# Antibody mutations against a pentapeptide repeat-containing protein

The target is a pentapeptide repeat-containing protein from a Gammaproteobacteria bacterium.

Target sequence: MIVIYDKKGFNPLLTLEGDTLSGRDLRGAQLQEANLVQVDLSKADLSGADLSHADLRLANLRGARLDGCNLSHADLGGADLSQASLLQARLGGANLSDAQYEATALSAAILQQESTIALDALQKNPDGGKP

Starting antibody Fv, with heavy chain (HC) and light chain (LC) each numbered sequentially: VH: DVQLQESGPSLVKPSQTLSLTCSVTGDSITSSSWSWIRKFPGNRLEYMGYVSIFGKPFYNPSLKSRISITRDTSKNQYYLDLNSVTTEDTATYYCANGYDEYWGQGTLVTVSA VL: DIVLTQSPATLSVTPGNSVSLSCRASQSVNDNLHWYQQKSHESPRLLIKYASELVSGIPSRFSGSGSGTDFTLSINSVETEDFGMYFCQQIQGQPYTFGGGTKLEIK

Here is the predicted structure of the unmutated complex.
């Protein structure tokens, strides 16, 4: 059983059976302020989820689907977003320092009005967040 | 095994609301996400939207403002409402689970004056 | 929207021969591609999920391959029950989309 707490550690936000979030259907999940540090979310479907203010540092988001999700003010420092989909994701105020991603995925988010941080990350890493 | 069955009217007049029910057996409505898909004359399939395991809907932008997908956990059913229909909404409507592994039998809805 | 282009539109085959059906995506869908069969007056039946995973209960003469933008459904030694429509679907990016279909018919 997996329980995801908020980053203060007081509240369970998500409880699921099984031992991994990899590949899971998490569409529309309410994960505001979640502690997801180093969590394996590879190939998970988080489309439409609210991840605002979440701590996603060093999370494995390889191949994850994040379309339409709210990542405003999320900390994605060092996260692996390789092969992830970010169409219309909100990234305003998000930290993408040292994250891995494809430029095309981030450009799909940059078309959002509040994707200023995504533009800055693209300018710093024109080939995506290659290591 | 999960089984899905569509129900609702087979004929709807233009400008009315098309309302369909999907009855789910063999699984709880809250343990999966649930989709509506339609097939037009000429074999074109369109993904209309879904309601997630958390009850949050997603709608195809092509149907924005006209579509509503809801569920009733006490009846183990979920619903499609499509407002302001035209003859172009004539199609076979399917309900399906998750990532569309199990489908209902489909129901033909004709929109005609 | 991610466009899926299926080819050929119609494929005529003598039972016992093998065929391959193509699905091409306008952008990468990784392995998030499903294959369906639909016979007349029936609902779609899932054959292959995630590009290559054969669904339980589907005959082993069906197989899927590919990733990214180019995908193939193969039917080894077509049987008379296999005639009908075949659709691919991508579940990588919303809105999810279907290909236009390939009709498999008797030669």
């Amino acid at each position: 059983m997996i329980v995801i707490y908020d980053k203060k550690g007081f509240n369970p936000l998500l409880t699921l059976e099984g031992d991994t979030l990899s590949g899971r259907d998490l569409r529309g999940a309410q994960l505001q302020e979640a502690n997801l540090v180093q969590v394996d979310l590879s190939k998970a479907d988080l489309s439409g989820a609210d991840l605002s203010h979440a701590d996603l540092r060093l999370a494995n988001l390889r191949g994850a689907r994040l379309d339409g999700c709210n990542l405003s003010h999320a900390d994605l420092g060092g996260a692996d977003l390789s092969q992830a989909s970010l169409l219309q994701a909100r990234l305003g105020g998000a930290n993408l320092s040292d994250a891995q991603y494809e430029a095309t995925a981030l450009s799909a988010a940059i078309l959002q009005q509040e994707s200023t941080i995504a533009l800055d990350a693209l300018q710093k890493n024109p080939d995506g967040g290659k290591p | 095994d999960v089984q899905l069955q569509e129900s609702g009217p087979s004929l709807v007049k233009p400008s009315q609301t098309l309302s369909l029910t999907c009855s789910v057996t063999g699984d709880s409505i809250t343990s999966s996400s649930w989709s509506w898909i339609r097939k037009f004359p000429g074999n074109r399939l369109e993904y209309m939207g879904y309601v997630s395991i958390f009850g949050k809907p997603f709608y195809n932008p092509s149907l924005k403002s006209r579509i509503s997908i809801t569920r009733d956990t006490s009846k183990n059913q979920y619903y499609l409402d499509l407002n302001s229909v035209t003859t172009e909404d004539t199609a076979t409507y399917y309900c399906a689970n998750g990532y569309d592994e199990y489908w209902g039998q489909g129901t033909l809805v004709t929109v005609s004056a | 929207d991610i466009v899926l282009t299926q080819s050929p539109a119609t494929l005529s085959v003598t039972p016992g021969n093998s065929v391959s059906l193509s699905c091409r995506a306008s952008q990468s869908v990784n392995d998030n591609l499903h294959w369906y069969q639909q016979k007349s007056h029936e609902s779609p039946r899932l054959l292959i999920k995630y590009a290559s995973e054969l669904v339980s209960g589907i005959p082993s003469r069906f197989s899927g391959s590919g990733s990214g933008t180019d995908f193939t459904l193969s039917i080894n030694s077509v049987e008379t029950e296999d005639f009908g429509m075949y659709f691919c679907q991508q579940i990588q990016g919303q809105p999810y989309t279907f290909g236009g279909g390939t009709k498999l018919e008797i030669k």

All structures and binding effects described here are computed predictions, not measurements.

## The HC loops and LC CDR1

The first mutant changes Y to N at HC position 99, in CDR3. The tyrosine rests against target D25, R27 and D45 and hydrogen-bonds to D45. The calculation strongly disfavors the mutation, and the starting design stays. No reliable binding pose emerges, so the asparagine's contacts are unknown. It is probably too short to replace a ring that spans these charged residues.

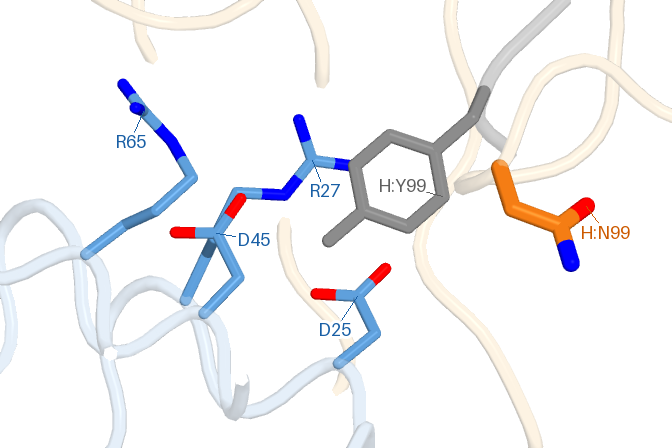
HC Y99N beside target D25, R27, D45 and R65, with the old side chain in gray, the new one in orange and target residues in blue. In every panel, a dashed line is a polar contact in that particular model; only those that persist from model to model count as bonds in the text.

Next comes N to Y at LC position 32, in CDR1, where the asparagine lies against target R65. This mutant is favored and becomes the best design so far. The tyrosine keeps the R65 contact and adds a hydrogen bond to the backbone of target G63, although LC D31 loses its salt bridge to target K43. A larger, less polar surface against the arginine may explain the gain.

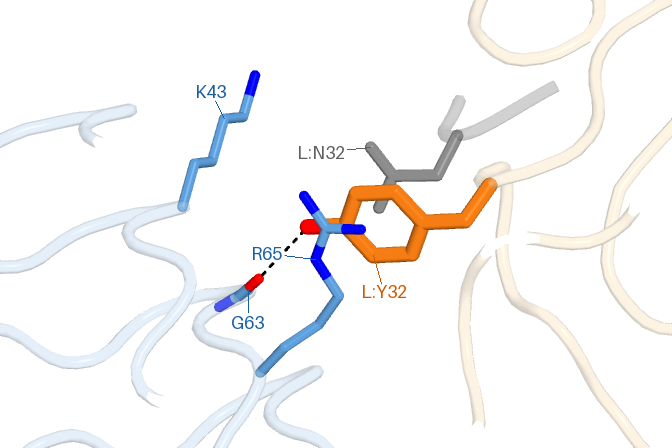
LC N32Y with target K43, G63 and R65.

On that background, I changes to K at HC position 53, a CDR2 site that only grazes target D25. The calculation favors the lysine, and it is carried forward. It hydrogen-bonds to the backbone of D25, while HC S52 gains packing against target R27. These contacts seem to outweigh the cost of placing a positive charge near target R24.

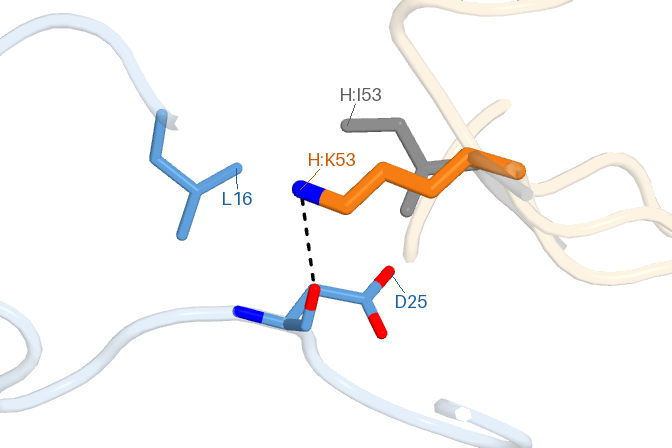
HC I53K with target L16 and D25.

## The CDR3 loops and HC CDR2

Two LC CDR3 mutations come together: Q to F at position 92 and Q to H at position 94. In the best design so far, LC Q92 brushes target R65, D67 and S85, and LC Q94 has only slight contact with target R27, S47 and D67. The pair is favored, and both are kept. LC F92 packs against target A84 and S85, while LC H94 lies on D67 and hydrogen-bonds to it through both backbone and side chain. Elsewhere, HC Y99 now reaches R65, and LC N30 bonds to the backbone of target Q83. The rings probably fit this surface more closely than the flexible glutamines, but their separate contributions are unknown.

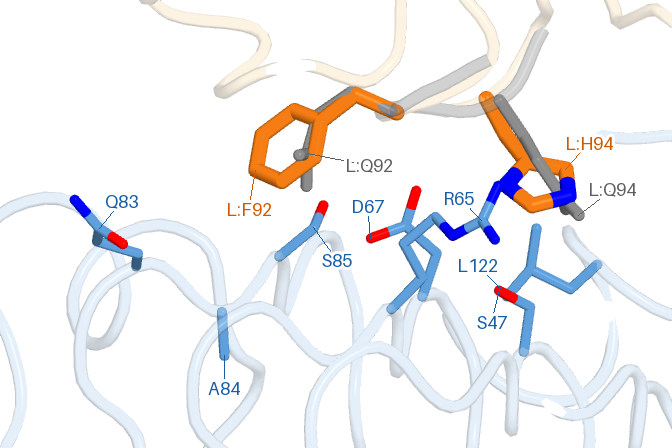
LC Q92F and Q94H, with the old binder laid onto the new pose, near target S47, R65, D67, Q83, A84, S85 and L122.

The next mutant changes Y to K at HC position 99, where the ring covers target D25, R27, D45 and R65 and bonds to D45. It is disfavored by the calculation and set aside. The lysine forms no lasting contact with the target. The aspartates might seem to invite a positive charge, but arginines flank them, and a flexible chain is probably a poor substitute for the ring and its hydroxyl.

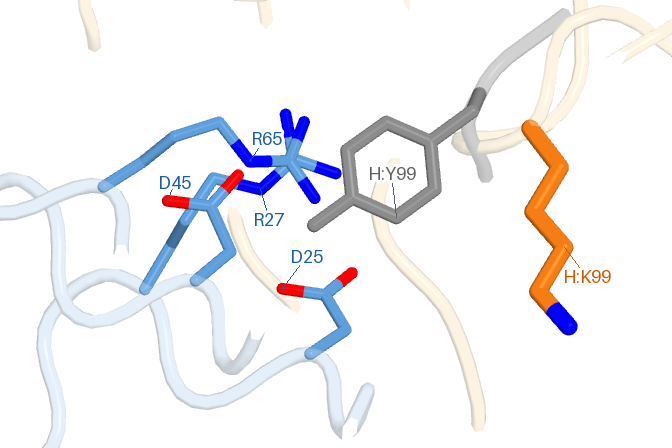
HC Y99K with target D25, R27, D45 and R65.

Three mutations follow: K to V at HC position 56, I to N at LC position 91 and G to R at LC position 93. HC K56 lies against target G28, LC I91 bonds to target R65 through its backbone, and LC G93 scarcely meets target D67 and S85. The calculation favors the combination, making it the best design so far. HC V56 retains the G28 contact, and LC N91 adds a side-chain hydrogen bond to R65 alongside the backbone one. LC R93 bonds to S85 and packs against target L87. The added LC contacts plausibly help, though no single mutation can be credited.

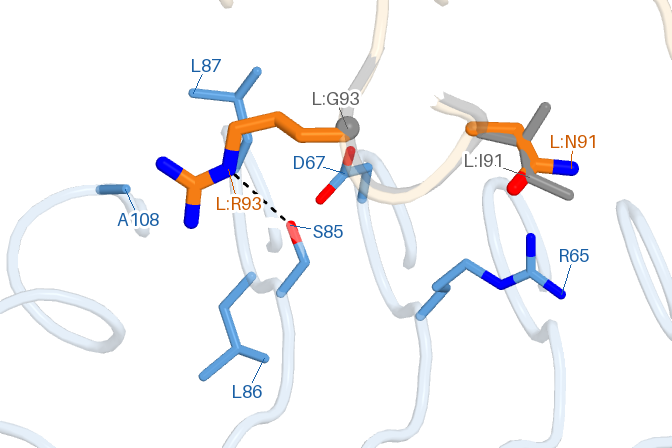
LC G93R and I91N with target R65, D67, S85, L86, L87 and A108.

## The residues around target R27

One mutant changes Y to L at HC position 50, S to K at HC position 52 and Y to V at HC position 99. All three original residues pack against target R27. HC S52 also bonds to its backbone, and HC Y99 makes its contacts with target D25, D45 and R65. This set is strongly disfavored and is dropped. The model cannot place the antibody with confidence, perhaps because so much of the arginine's surroundings changes at once.

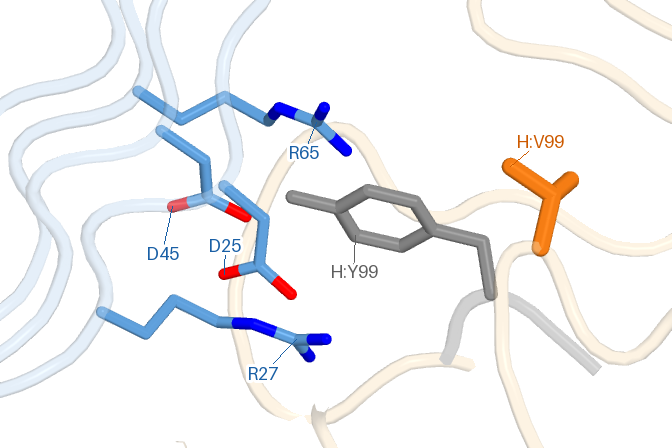
HC Y99V, with the mutant laid onto the earlier design's pose, near target D25, R27, D45 and R65.

Another combines Y to D at HC position 50, Y to F at HC position 99 and Y to N at LC position 32. The HC tyrosines both touch target R27, with HC Y99 also bonding to target D45. LC Y32 now packs on target K43 as well as R65 and bonds to the G63 backbone. The calculation weighs heavily against this mutant, so the tyrosines stay. HC D50 forms a salt bridge with R27, but HC F99 holds no steady contact and LC N32 only skims R65. LC Y96 trades its hydrogen bond to R27 for one to D45. The new salt bridge apparently cannot repay the lost contacts. The hydroxyl of HC Y99 may matter, though this mutant does not isolate it.

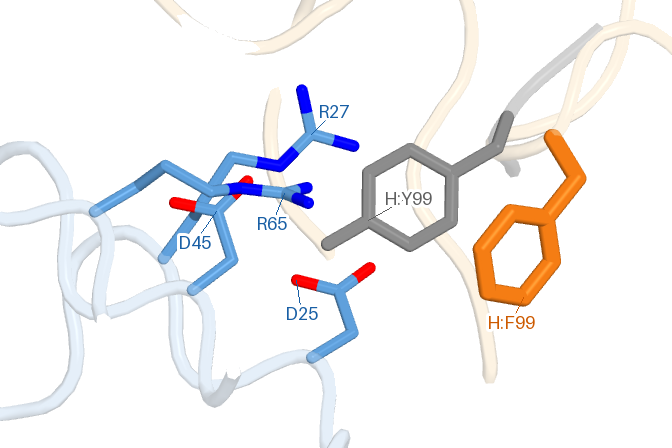
HC Y99F with target D25, R27, D45 and R65.

The following mutant changes Y to R at HC position 50, G to N at HC position 98 and Y to N at HC position 99. Both tyrosines lie against target R27, and the glycine's backbone hydrogen-bonds to it. Strongly disfavored by the calculation, the set is discarded. HC N98 does bond to R27, but HC R50 presses a like charge against it, and HC N99 has no persistent contact. Repulsion may add to the loss of HC Y99, whose replacement by asparagine is already costly alone.

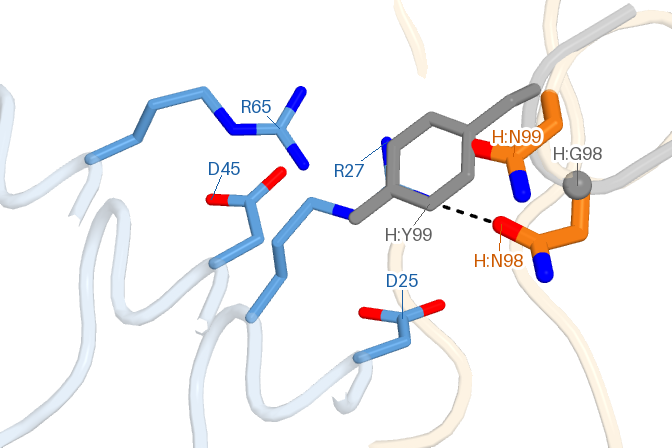
HC Y99N and G98N with target D25, R27, D45 and R65.

## HC CDR3 and the LC loops

Here G changes to Q at HC position 98, D to K at LC position 31 and Y to W at LC position 50. HC G98 bonds to target R27, LC D31 again has its salt bridge to target K43, and LC Y50 lightly touches target K43 and R65. The mutant is disfavored by a wide margin and is not kept. HC Q98 packs on target D25 without the backbone bond to R27, and HC S33 also loses its bond to that arginine. Neither new LC residue settles on the target. The disturbance at R27 and the charge reversal facing K43 could both contribute.

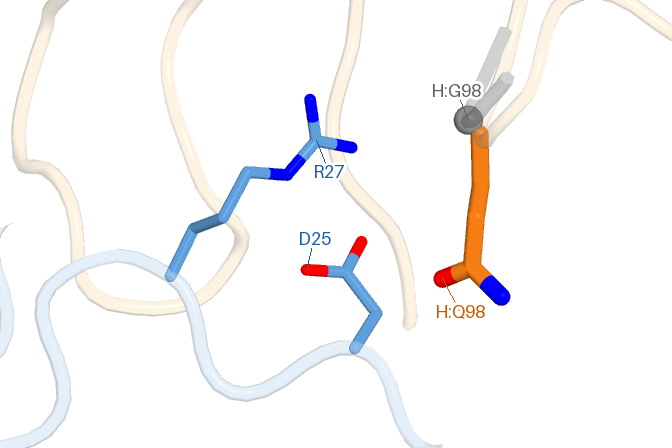
HC G98Q with target D25 and R27.

The next pair is N to K at LC position 30 and Y to G at LC position 96. The asparagine hydrogen-bonds to the backbone of target Q83, and the tyrosine to target R27. The calculation strongly disfavors the pair, leaving the best design so far unchanged. LC K30 preserves the Q83 bond, but LC G96 makes no steady contact. HC Y99 and LC N91 lose interactions with target R65, and LC Y32 leaves target K43. New contacts appear from HC F58 to target G28 and G48, and from the LC F92 backbone to R65. Removing the ring is the likelier cause of this rearrangement, though it is not tested alone.

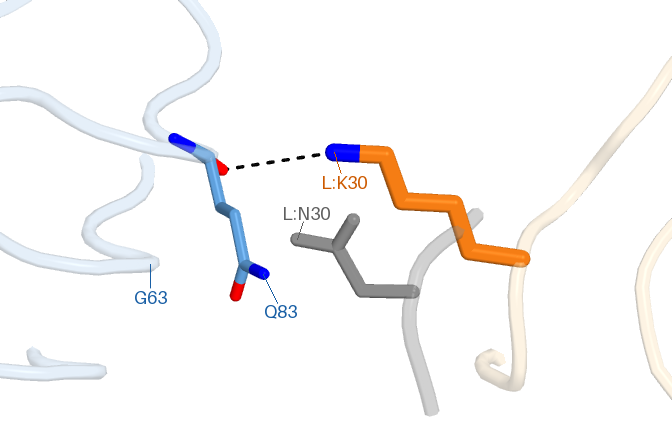
LC N30K with target G63 and Q83.

A single mutation changes G to S at HC position 98, whose backbone bonds to target R27. The calculation is essentially indifferent, and the glycine stays. The serine bonds to target D25 instead, which suggests an even exchange that a small side chain can accommodate.

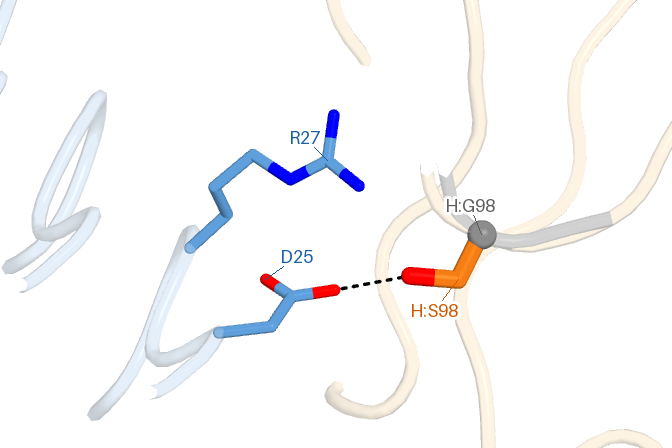
HC G98S with target D25 and R27.

At LC position 32, Y changes to L, replacing the ring that packs on target K43 and R65 and bonds to the G63 backbone. The mutant is neither favored nor disfavored, so the tyrosine remains. Leucine keeps only the R65 packing, and LC N91 loses its side-chain bond to R65. Nonpolar bulk against this arginine may therefore matter more than those hydrogen bonds.

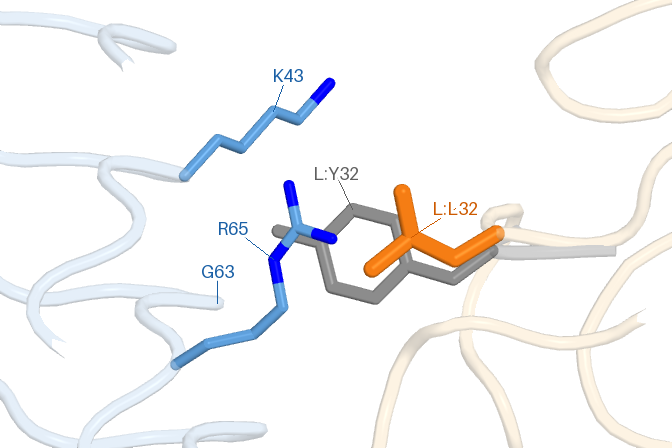
LC Y32L with target K43, G63 and R65.

At LC position 93, R changes to K, where the arginine bonds to target S85 and lies against target L87. The prediction hardly moves, and the arginine is retained. Lysine makes the same contacts, so a long chain with a hydrogen-bonding tip appears sufficient.

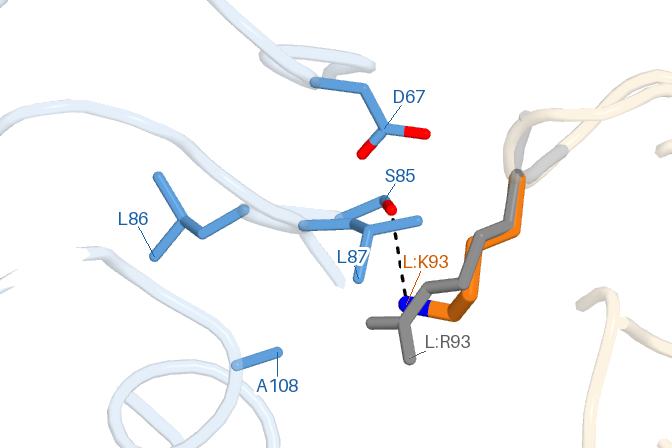
LC R93K with target D67, S85, L86, L87 and A108.

## The whole interface

The best design overall carries HC I53K and K56V with LC N32Y, I91N, Q92F, G93R and Q94H. The calculation favors it strongly over the start and models its interface with confidence.

Final sequence: VH: DVQLQESGPSLVKPSQTLSLTCSVTGDSITSSSWSWIRKFPGNRLEYMGYVSKFGVPFYNPSLKSRISITRDTSKNQYYLDLNSVTTEDTATYYCANGYDEYWGQGTLVTVSA VL: DIVLTQSPATLSVTPGNSVSLSCRASQSVNDYLHWYQQKSHESPRLLIKYASELVSGIPSRFSGSGSGTDFTLSINSVETEDFGMYFCQQNFRHPYTFGGGTKLEIK

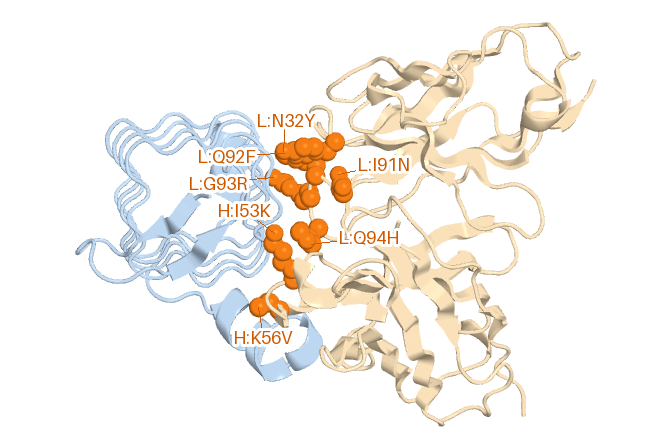
The final complex, with the target in pale blue, the binder in pale orange and side chains that differ from the start as orange spheres.

The predictions favor a binder that surrounds target R27 with aromatic rings and hydrogen-bonding groups, supplied here by HC S33, Y50, S52, G98 and Y99 and by LC Y96. Tyrosine is preferred at HC position 99, where it also reaches target D25, D45 and R65, and every mutant that replaces it is disfavored. Glycine or serine suits HC position 98, and lysine at HC position 53 reaches the D25 backbone. HC F54 covers the nonpolar patch at target L14, L26 and A29, although no mutant tests it.

Around target R65, the calculation favors tyrosine or leucine at LC position 32. In LC CDR3 it favors, as combinations, asparagine at 91, phenylalanine at 92 against target A84 and S85, a long basic residue at 93 toward target S85 and L87, and histidine at 94 facing target D67.

The predictions argue against removing the tyrosines around R27, even for a salt bridge. They also caution against larger side chains at HC position 98 and positive charges at HC position 50 or LC position 31, though that evidence comes only from mutants with several changes.